The starting design is a 125-residue nanobody that sits against an arsenate reductase from Alphaproteobacteria, mainly through its CDR2 and CDR3 loops.

Target sequence: MEYSLIYYPKCSTCVKGLALLHEHGMKPQLINYMTEGLSETQIAQIGRMIGSVRAIIREKTAIEKGVELDQSDDALIAAIVSDLSLLQRPILIKVDEAIVGRPIEAMLALK

Starting nanobody: QVQLVESGGGLVQAGGSLRLSCAASGRTSSLNASGWFRQAPGKEREFVAAIIWNIGFTYYADSVKGRFTISRDNAKNTVYLQMNSLKPEDTAVYYCAARTDPYGEQRRPEDYDYWGQGTQVTVSS

This is the structural model for those sequences.
Amino acid sequence: MEYSLIYYPKCSTCVKGLALLHEHGMKPQLINYMTEGLSETQIAQIGRMIGSVRAIIREKTAIEKGVELDQSDDALIAAIVSDLSLLQRPILIKVDEAIVGRPIEAMLALK
Amino acid sequence: QVQLVESGGGLVQAGGSLRLSCAASGRTSSLNASGWFRQAPGKEREFVAAIIWNIGFTYYADSVKGRFTISRDNAKNTVYLQMNSLKPEDTAVYYCAARTDPYGEQRRPEDYDYWGQGTQVTVSS
């Protein structure tokens, strides 16, 4: 098992993204982060693998909830841990590389 | 196809430490996650900790956070549970479990395919 997918089953992009991965013979471990949770350490790791903590935030959701986007990485990570609905999804992880699946085809770069 | 063998249980005084081991053998390349569950007499089996093999993400029950640490040795196909600051309430049979289904959830015992026979941990006051 060489892939993991940060995934929310009620997110249509996640559902479509998983179907695309299956079509390409990829079968990731699903991490339903809304029910299983993610720690600050795990969120920080994802940010480092992508190269940006800002890139893993759902900007519209953050604005709706009054979260300042120009905060430090540590503050943004803490905000995401406090409210996992702020986390952008899906995110495909292969060992120590990660990519946000927006658009879903971007994840095929990790095949 | 996969066999799990626990070791490291025993009797310890409150405040002490134990380290449990779970050695996996057989078709271990198919394993996605491993975990520890425990069952005290008259209670349901409860989640303790889990680890996802490929990325090393760990999960803990609230009752053990900060006291227990799950870890893995990929070369030996072995998962460990370091238990510190043990309390009488931690007394239980501890079961190692492993899952091949990539869609399984870490905290749900019904999502695990393979189970060890259990090792007794007894914490005296």

Residues are numbered sequentially along each chain, without an antibody numbering scheme, and belong to the binder unless assigned to the target. All structures and binding effects here come from computation, not from measurement.

In CDR2, Phe57 lies against a largely hydrophobic patch formed by the target's Ile31, Leu38, Gln42 and Ile46, while Asn54 hydrogen-bonds to the target's N-terminal segment. In CDR3, Pro102 pairs backbone to backbone with target Leu30, and Gln106 and Arg107 hydrogen-bond to target Glu36. Each step edits the parent, meaning the best design so far, and is compared with it.

The first step is p.Asp101Phe + p.Arg107Asn, in CDR3. Asp101 only grazes target Gln29, and Arg107 bonds to the backbone of target Glu36. Once these edits are made, the predicted interaction with the target is undermined. The variant has no reliable placement, so its contacts cannot be read. Asparagine may be too short to replace arginine, or the new ring may disturb the loop. The parent stays.

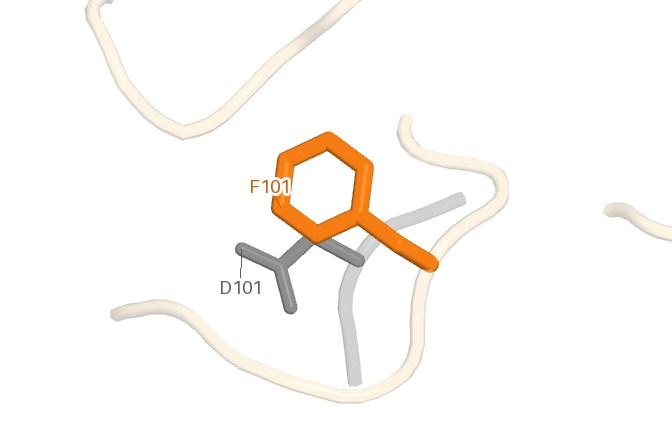
The site of p.Asp101Phe, with the old side chain gray and the new one orange; target residues, blue in these close-ups, are too distant to appear here. Dashes in these pictures mark polar contacts in a single prediction; only those that persist from model to model count as bonds in the text.

Next comes p.Gln106Leu. Gln106 rests against target Glu36 and hydrogen-bonds to it. With this edit, the binder is predicted to grip the target worse, and its position becomes uncertain. Leucine has similar bulk but no hydrogen-bond donor in its side chain, which probably makes it a poor neighbor for a carboxylate. Glutamine is retained.

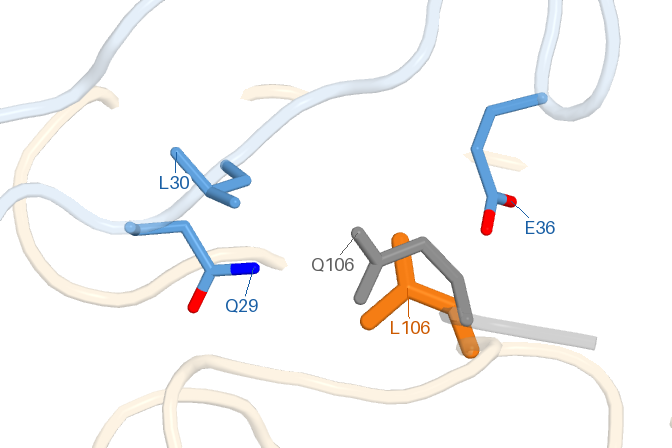
The p.Gln106Leu edit beside target Gln29, Leu30 and Glu36.

In p.Ile52Asn + p.Asn54Trp + p.Pro102Trp, both loops change. Ile52 touches target Gln29 and Ile31, and Asn54 bonds to target Ser4 and the backbone of target Met1 and Tyr3. Pro102 meets target Lys27, Gln29 and Leu30. The combination yields a binder that is expected to grip far less firmly than the parent. No dependable pose emerges. Bulky tryptophans may crowd the interface, though no single edit can be blamed, and all are dropped.

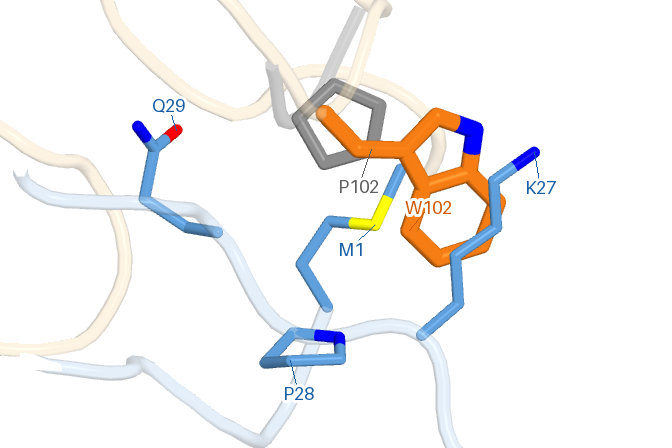
The p.Pro102Trp edit, with the variant overlaid on the parent's pose, near target Met1, Lys27, Pro28 and Gln29.

The edit p.Tyr103Asp replaces a CDR3 ring that leans on target Leu30 and hydrogen-bonds to target His22. The predicted effect is that binding gets weaker. The model cannot place this variant with confidence. Aspartate may be too short to cover the leucine, bringing charge close to it with little nonpolar surface. The parent is unchanged.

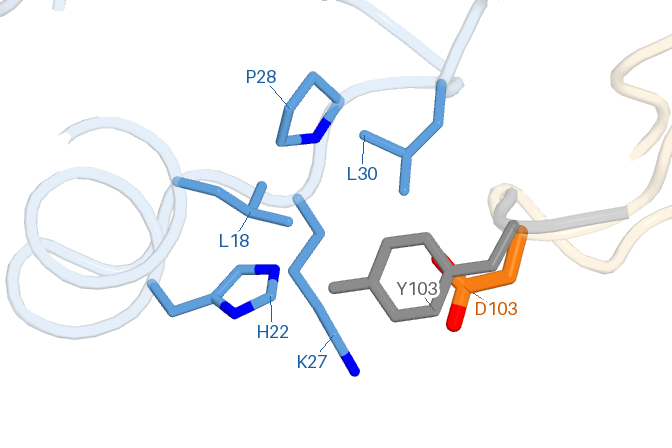
The p.Tyr103Asp edit among target Leu18, His22, Lys27, Pro28 and Leu30.

The edit p.Gln106Arg returns to the glutamine that bonds to target Glu36. Here is what it does to this binder: it raises predicted affinity. Arg106 forms a salt bridge with target Glu36, bonds to it through its own backbone, and also reaches the backbone of target Leu30. A long, positive hydrogen-bond donor appears to suit this acidic spot. That seems to outweigh the lost links from Asn54 to target Tyr3, Phe57 to target Ile31 and Arg99 to target Gln29. This variant becomes the parent.

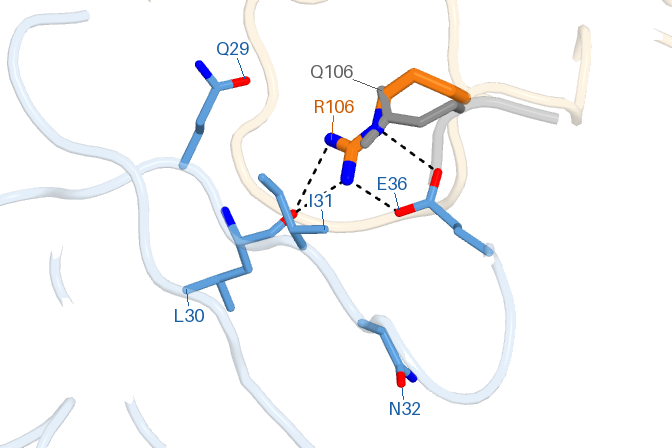
The p.Gln106Arg edit with target Gln29, Leu30, Ile31, Asn32 and Glu36.

The pair p.Tyr103Glu + p.Glu105Gln follows. Tyr103 now just rests on target Leu30, and Glu105 brushes target Thr35 and Glu36. Applied to this binder, the pair is predicted to be beneficial for binding. Both new residues keep those contacts, and Ile55 gains one with target Ile93. Glutamate is a methylene longer than aspartate, which may let it stay against the leucine, while Gln105 may ease repulsion from target Glu36. Their contributions cannot be separated, and both are carried forward.

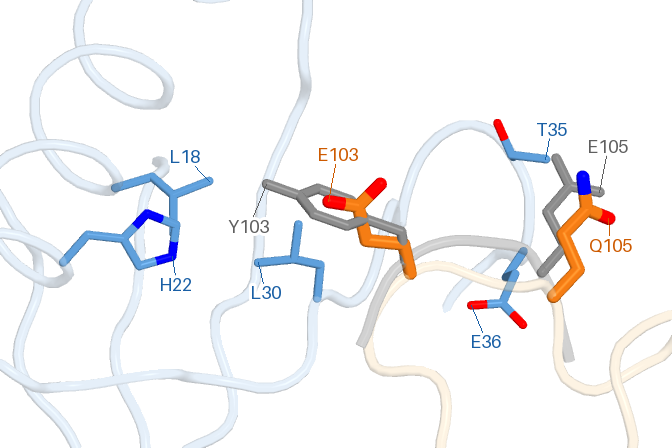
The p.Tyr103Glu + p.Glu105Gln edits near target Leu18, His22, Leu30, Thr35 and Glu36.

The next step, p.Phe57Leu, changes the CDR2 ring lying against target Leu38, Gln42, Gln45 and Ile46. Once it is made, the modelled interaction is severely undermined, and no trustworthy pose remains. Leucine is still hydrophobic, so the patch probably needs the size or flat shape of the ring as well. Phe57 stays.

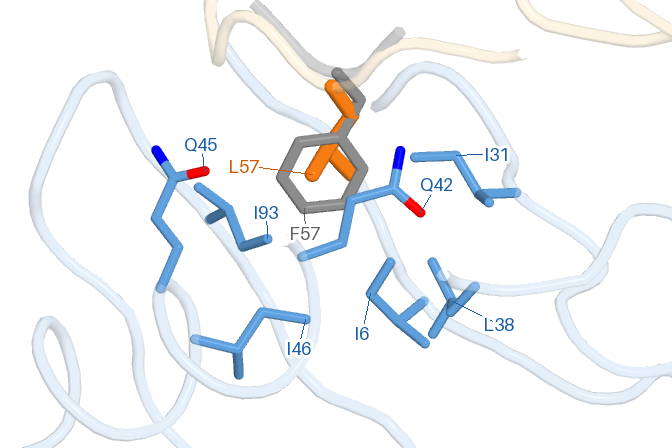
The p.Phe57Leu edit facing target Ile6, Ile31, Leu38, Gln42, Gln45, Ile46 and Ile93.

Also in CDR2 is p.Ile52Leu + p.Asn54Asp. Ile52 touches target Ile31, and Asn54 bonds to target Ser4 and Gln29 and the backbone of target Met1 and Glu2. With these edits, the binder is expected to grip worse. Leu52 adds contact with target Gln29 and Phe57 regains target Ile31, but Asp54 only skims target Glu2, and Ile55 loses its backbone bond to target Gln45. Aspartate cannot donate hydrogen bonds as asparagine does and may be repelled by the glutamate, although Leu52 could share the blame. Neither edit is kept.

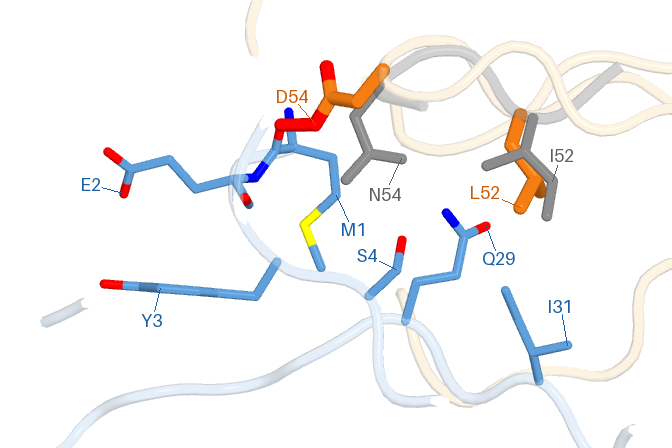
The p.Ile52Leu + p.Asn54Asp edits beside target Met1, Glu2, Tyr3, Ser4, Gln29 and Ile31.

The step p.Leu31Pro + p.Asn54Gln changes that same bonding asparagine, along with a CDR1 leucine that has no lasting target contact. It yields a binder predicted to grip less firmly than the parent. Pro31 makes no steady contact either. Gln54 keeps the bonds to target Glu2 and Ser4 and leans on target Glu2 and Tyr3, but its bonds to target Met1 and Gln29 go, as does that from Ile55 to target Gln45. The longer amide may fit less well, or proline may distort CDR1. The parent stands.

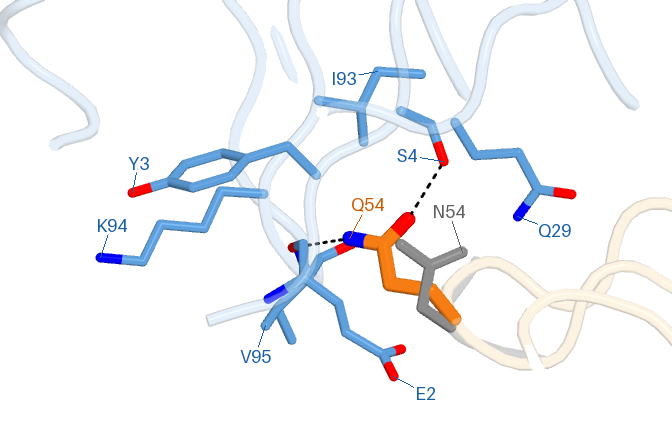
The p.Asn54Gln edit near target Glu2, Tyr3, Ser4, Gln29, Ile93, Lys94 and Val95.

Now p.Ile52Leu is tried alone, at the residue touching target Ile31. The predicted effect is weaker binding. Leu52 again reaches target Gln29 as well, and Phe57, Pro102 and Glu103 pick up contacts with target Ile31, Lys27 and His22, respectively. However, Ile55 loses its hold on target Ser4, Gln45 and Ile93. Moving the side chain's branch point seems to shift CDR2, at a cost the new contacts do not repay. Ile52 remains.

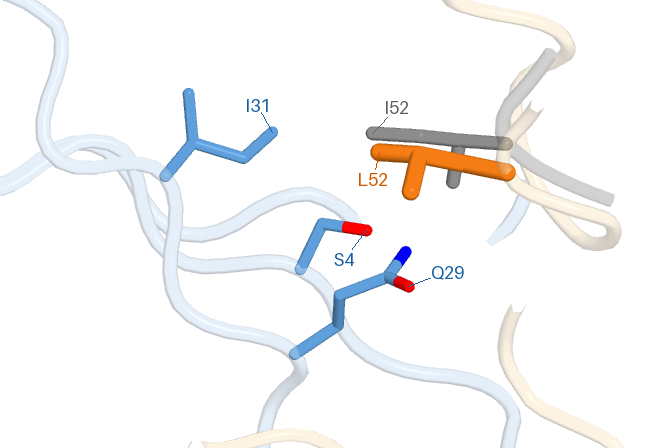
The p.Ile52Leu edit with target Ser4, Gln29 and Ile31.

The set p.Phe57Leu + p.Pro102Arg + p.Arg107Phe alters the ring on the hydrophobic patch, the proline that meets target Gln29 and Leu30, and an arginine now only grazing target Glu36. Here is what it does: it sharply lowers predicted affinity. The binder's placement is unresolved. Since p.Phe57Leu alone brings a large predicted loss, little can be learned about the other edits. All are discarded.

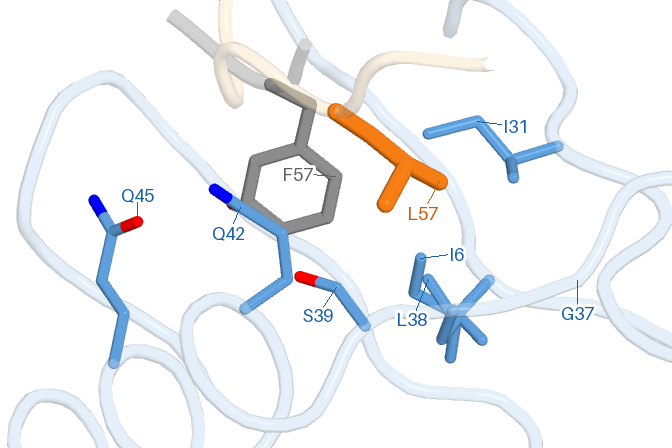
The p.Phe57Leu edit amid target Ile6, Ile31, Gly37, Leu38, Ser39, Gln42 and Gln45.

Within CDR3, p.Pro102Ala + p.Arg106Lys changes the residues that bond to the backbone of target Leu30, including the salt-bridge partner of target Glu36. Applied to this binder, the pair is predicted to be strongly detrimental, and it leaves no convincing pose. Alanine may loosen a loop that proline holds in shape, and lysine keeps the charge but lacks arginine's broad array of donors. Either could be responsible, and the parent is kept.

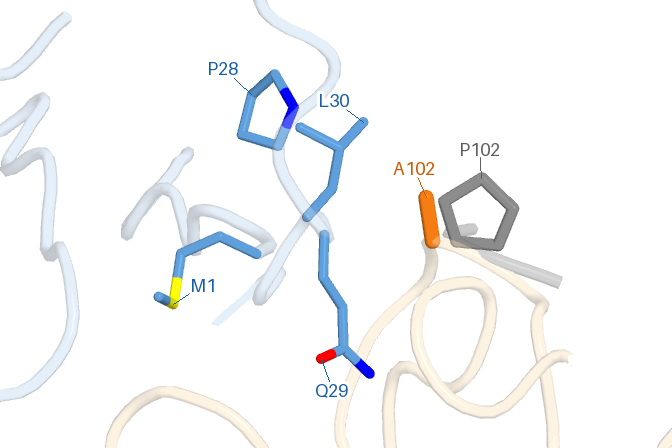
The p.Pro102Ala edit beside target Met1, Pro28, Gln29 and Leu30.

Back in CDR2 comes p.Ile55Gln + p.Tyr59Phe. Ile55 touches target Ser4 and Ile93 and bonds through its backbone to target Gln45, while Tyr59 lies against target Glu36. Once these edits are made, the computed interaction weakens. Gln55 bonds to target Ser4 and still touches target Ile93, and Phe59 adds target Ile31, among other small gains. Yet the bond to target Gln45 goes, Asn54 loses target Ser4 and Gln29, and Arg106 loses its backbone bond to target Glu36. Gln55 may compete with Asn54 for the serine, though it is not tested alone. Neither edit goes forward.

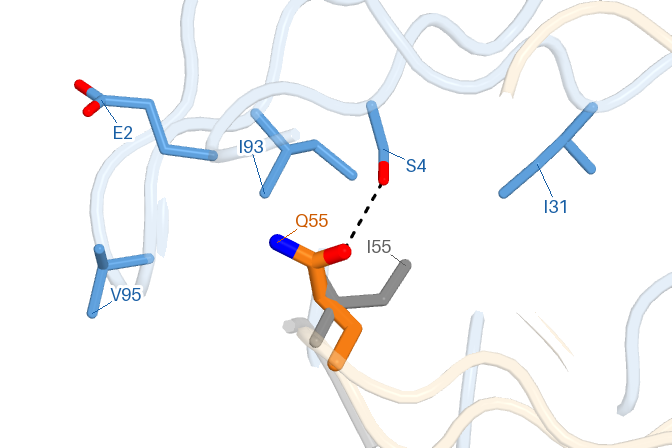
The p.Ile55Gln edit near target Glu2, Ser4, Ile31, Ile93 and Val95.

The edit p.Phe57Asp again concerns the ring against target Leu38, Gln42, Gln45 and Ile46. With it, the binder is expected to grip far worse, and the model finds no settled position for it. A small, charged side chain would leave the patch uncovered and be costly to bury. The parent holds.

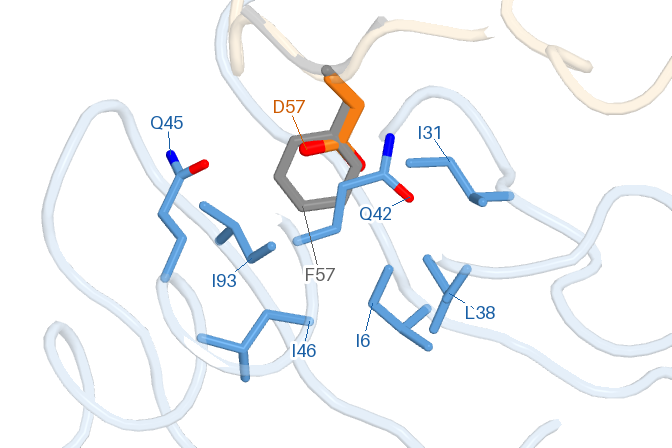
The p.Phe57Asp edit, overlaid on the parent's pose, with target Ile6, Ile31, Leu38, Gln42, Gln45, Ile46 and Ile93.

In p.Leu31Met + p.Phe57Gln, the same ring changes together with the CDR1 leucine that lacks a steady contact. This yields a binder predicted to grip far less firmly than the parent, again without a credible pose. Given the earlier results at position 57, losing the ring is the likelier cause. Both edits are dropped.

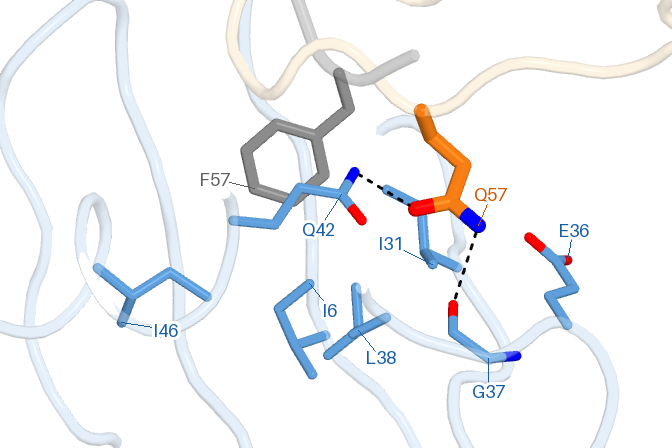
The p.Phe57Gln edit facing target Ile6, Ile31, Glu36, Gly37, Leu38, Gln42 and Ile46.

The edit p.Thr100Ser removes a methyl group from a CDR3 residue with no persistent target contact. The expected effect is that binding gets stronger. Ser100 makes no steady contact either, and Pro102 loses its contact with target Gln29, so the contacts do not explain the gain. An effect on loop shape is possible. The variant becomes the parent.

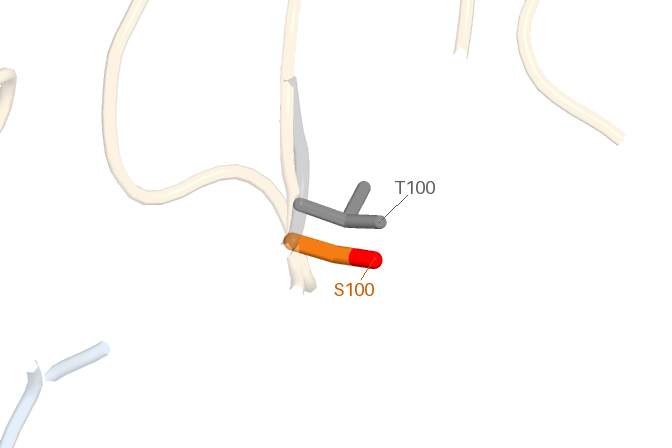
The site of p.Thr100Ser, with no target residue near enough to be drawn.

Next is p.Asn32Gly + p.Arg99Gln + p.Pro109Leu. Asn32, in CDR1, rests on target Gln29, while the other two, in CDR3, have no steady contact. Here is what the set does: it raises predicted affinity. Gly32 and Gln99 only graze the target, and Leu109 stays clear. Ser29 gains a backbone-to-backbone bond with target Met1 and Phe57 recovers target Ile31, while Asn54 loses target Gln29. Glycine may let CDR1 settle against the target's N-terminus, but no edit can be credited alone. All three are carried forward.

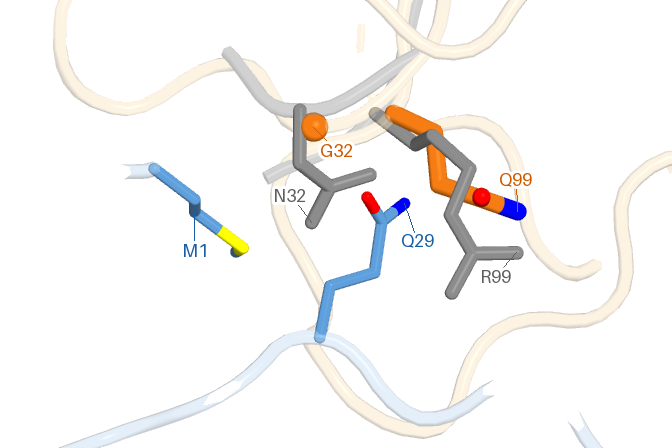
The p.Asn32Gly and p.Arg99Gln edits near target Met1 and Gln29.

The step p.Gly32Asn + p.Ile55Val reverts the glycine that brushes target Met1 and Gln29, and shortens the isoleucine that meets target Ser4, Gln45 and Ile93. Applied to this binder, it is predicted to be detrimental. Asn32 leans on target Met1 and Gln29, and Asn54 regains its bond to the latter. Val55 keeps target Gln45 and Ile93 but no longer touches target Ser4. That lost reach or a less flexible CDR1 could explain the result. The parent stays.

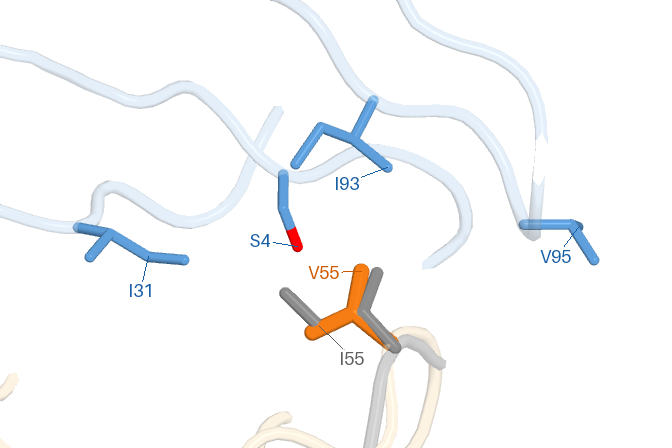
The p.Ile55Val edit with target Ser4, Ile31, Ile93 and Val95.

In p.Ser30Lys + p.Phe57Met + p.Gln105Val, Ser30 starts out skimming target Met1, and Gln105 target Thr35 and Glu36. Phe57 covers target Ile31, Leu38, Gln42, Gln45 and Ile46. Once these edits are made, the predicted interaction is greatly undermined. Lys30 and Val105 remain marginal, while Met57 reaches only target Leu38 and Gln42. Incomplete cover of the patch is the probable cause, in line with the other replacements of this ring. The edits are not kept.

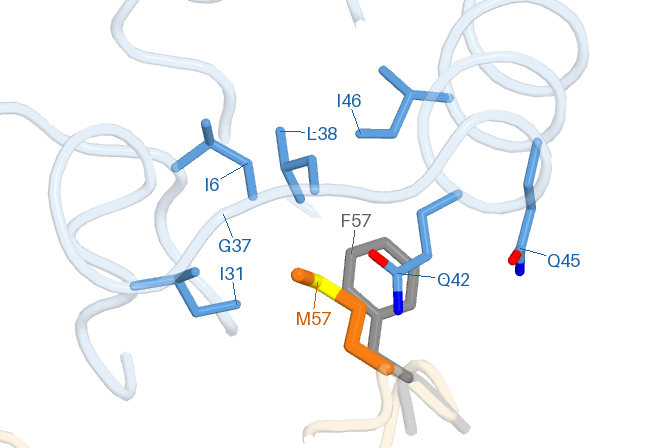
The p.Phe57Met edit among target Ile6, Ile31, Gly37, Leu38, Gln42, Gln45 and Ile46.

The best design overall carries p.Asn32Gly + p.Arg99Gln + p.Thr100Ser + p.Tyr103Glu + p.Glu105Gln + p.Gln106Arg + p.Pro109Leu. It is predicted to bind far better than the start, and its interface is modelled with confidence.

Final nanobody: QVQLVESGGGLVQAGGSLRLSCAASGRTSSLGASGWFRQAPGKEREFVAAIIWNIGFTYYADSVKGRFTISRDNAKNTVYLQMNSLKPEDTAVYYCAAQSDPEGQRRRLEDYDYWGQGTQVTVSS

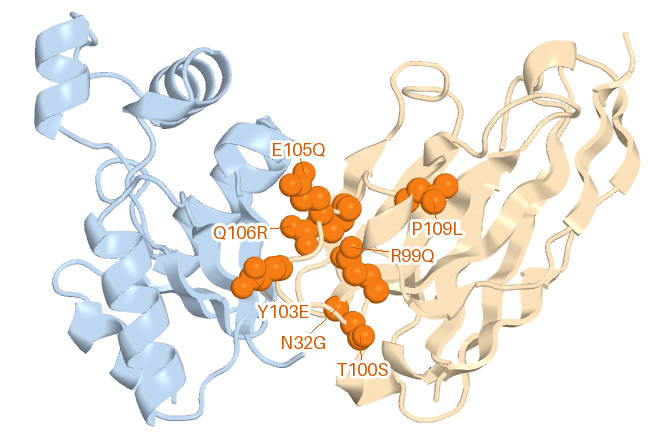
The whole final complex, with the target pale blue, the binder pale orange and the side chains that differ from the start as orange spheres.

For this target, the predictions favor phenylalanine at binder position 57, covering the patch around target Ile31, Leu38 and Ile46. Every variant with a smaller, polar or flexible residue there is predicted to fare far worse. The predictions also favor arginine at 106, where it can pair with target Glu36 and reach the backbone of target Leu30; leucine does poorly there.

Around these anchors, the predictions favor isoleucine at 52 and, on evidence from combined edits, asparagine at 54 for the target's N-terminal segment, isoleucine at 55 for target Ser4 and Ile93, and proline at 102 beside target Leu30. Position 103 seems to need enough length to rest on that leucine. Serine at 100 is preferred, as are, more tentatively, glycine at 32 and neutral glutamine at 105. The changes to avoid are removing the ring at 57, placing aspartate at 103 or probably 54, and assuming that a similar side chain or an added contact is harmless when it may cost CDR2 its existing hold.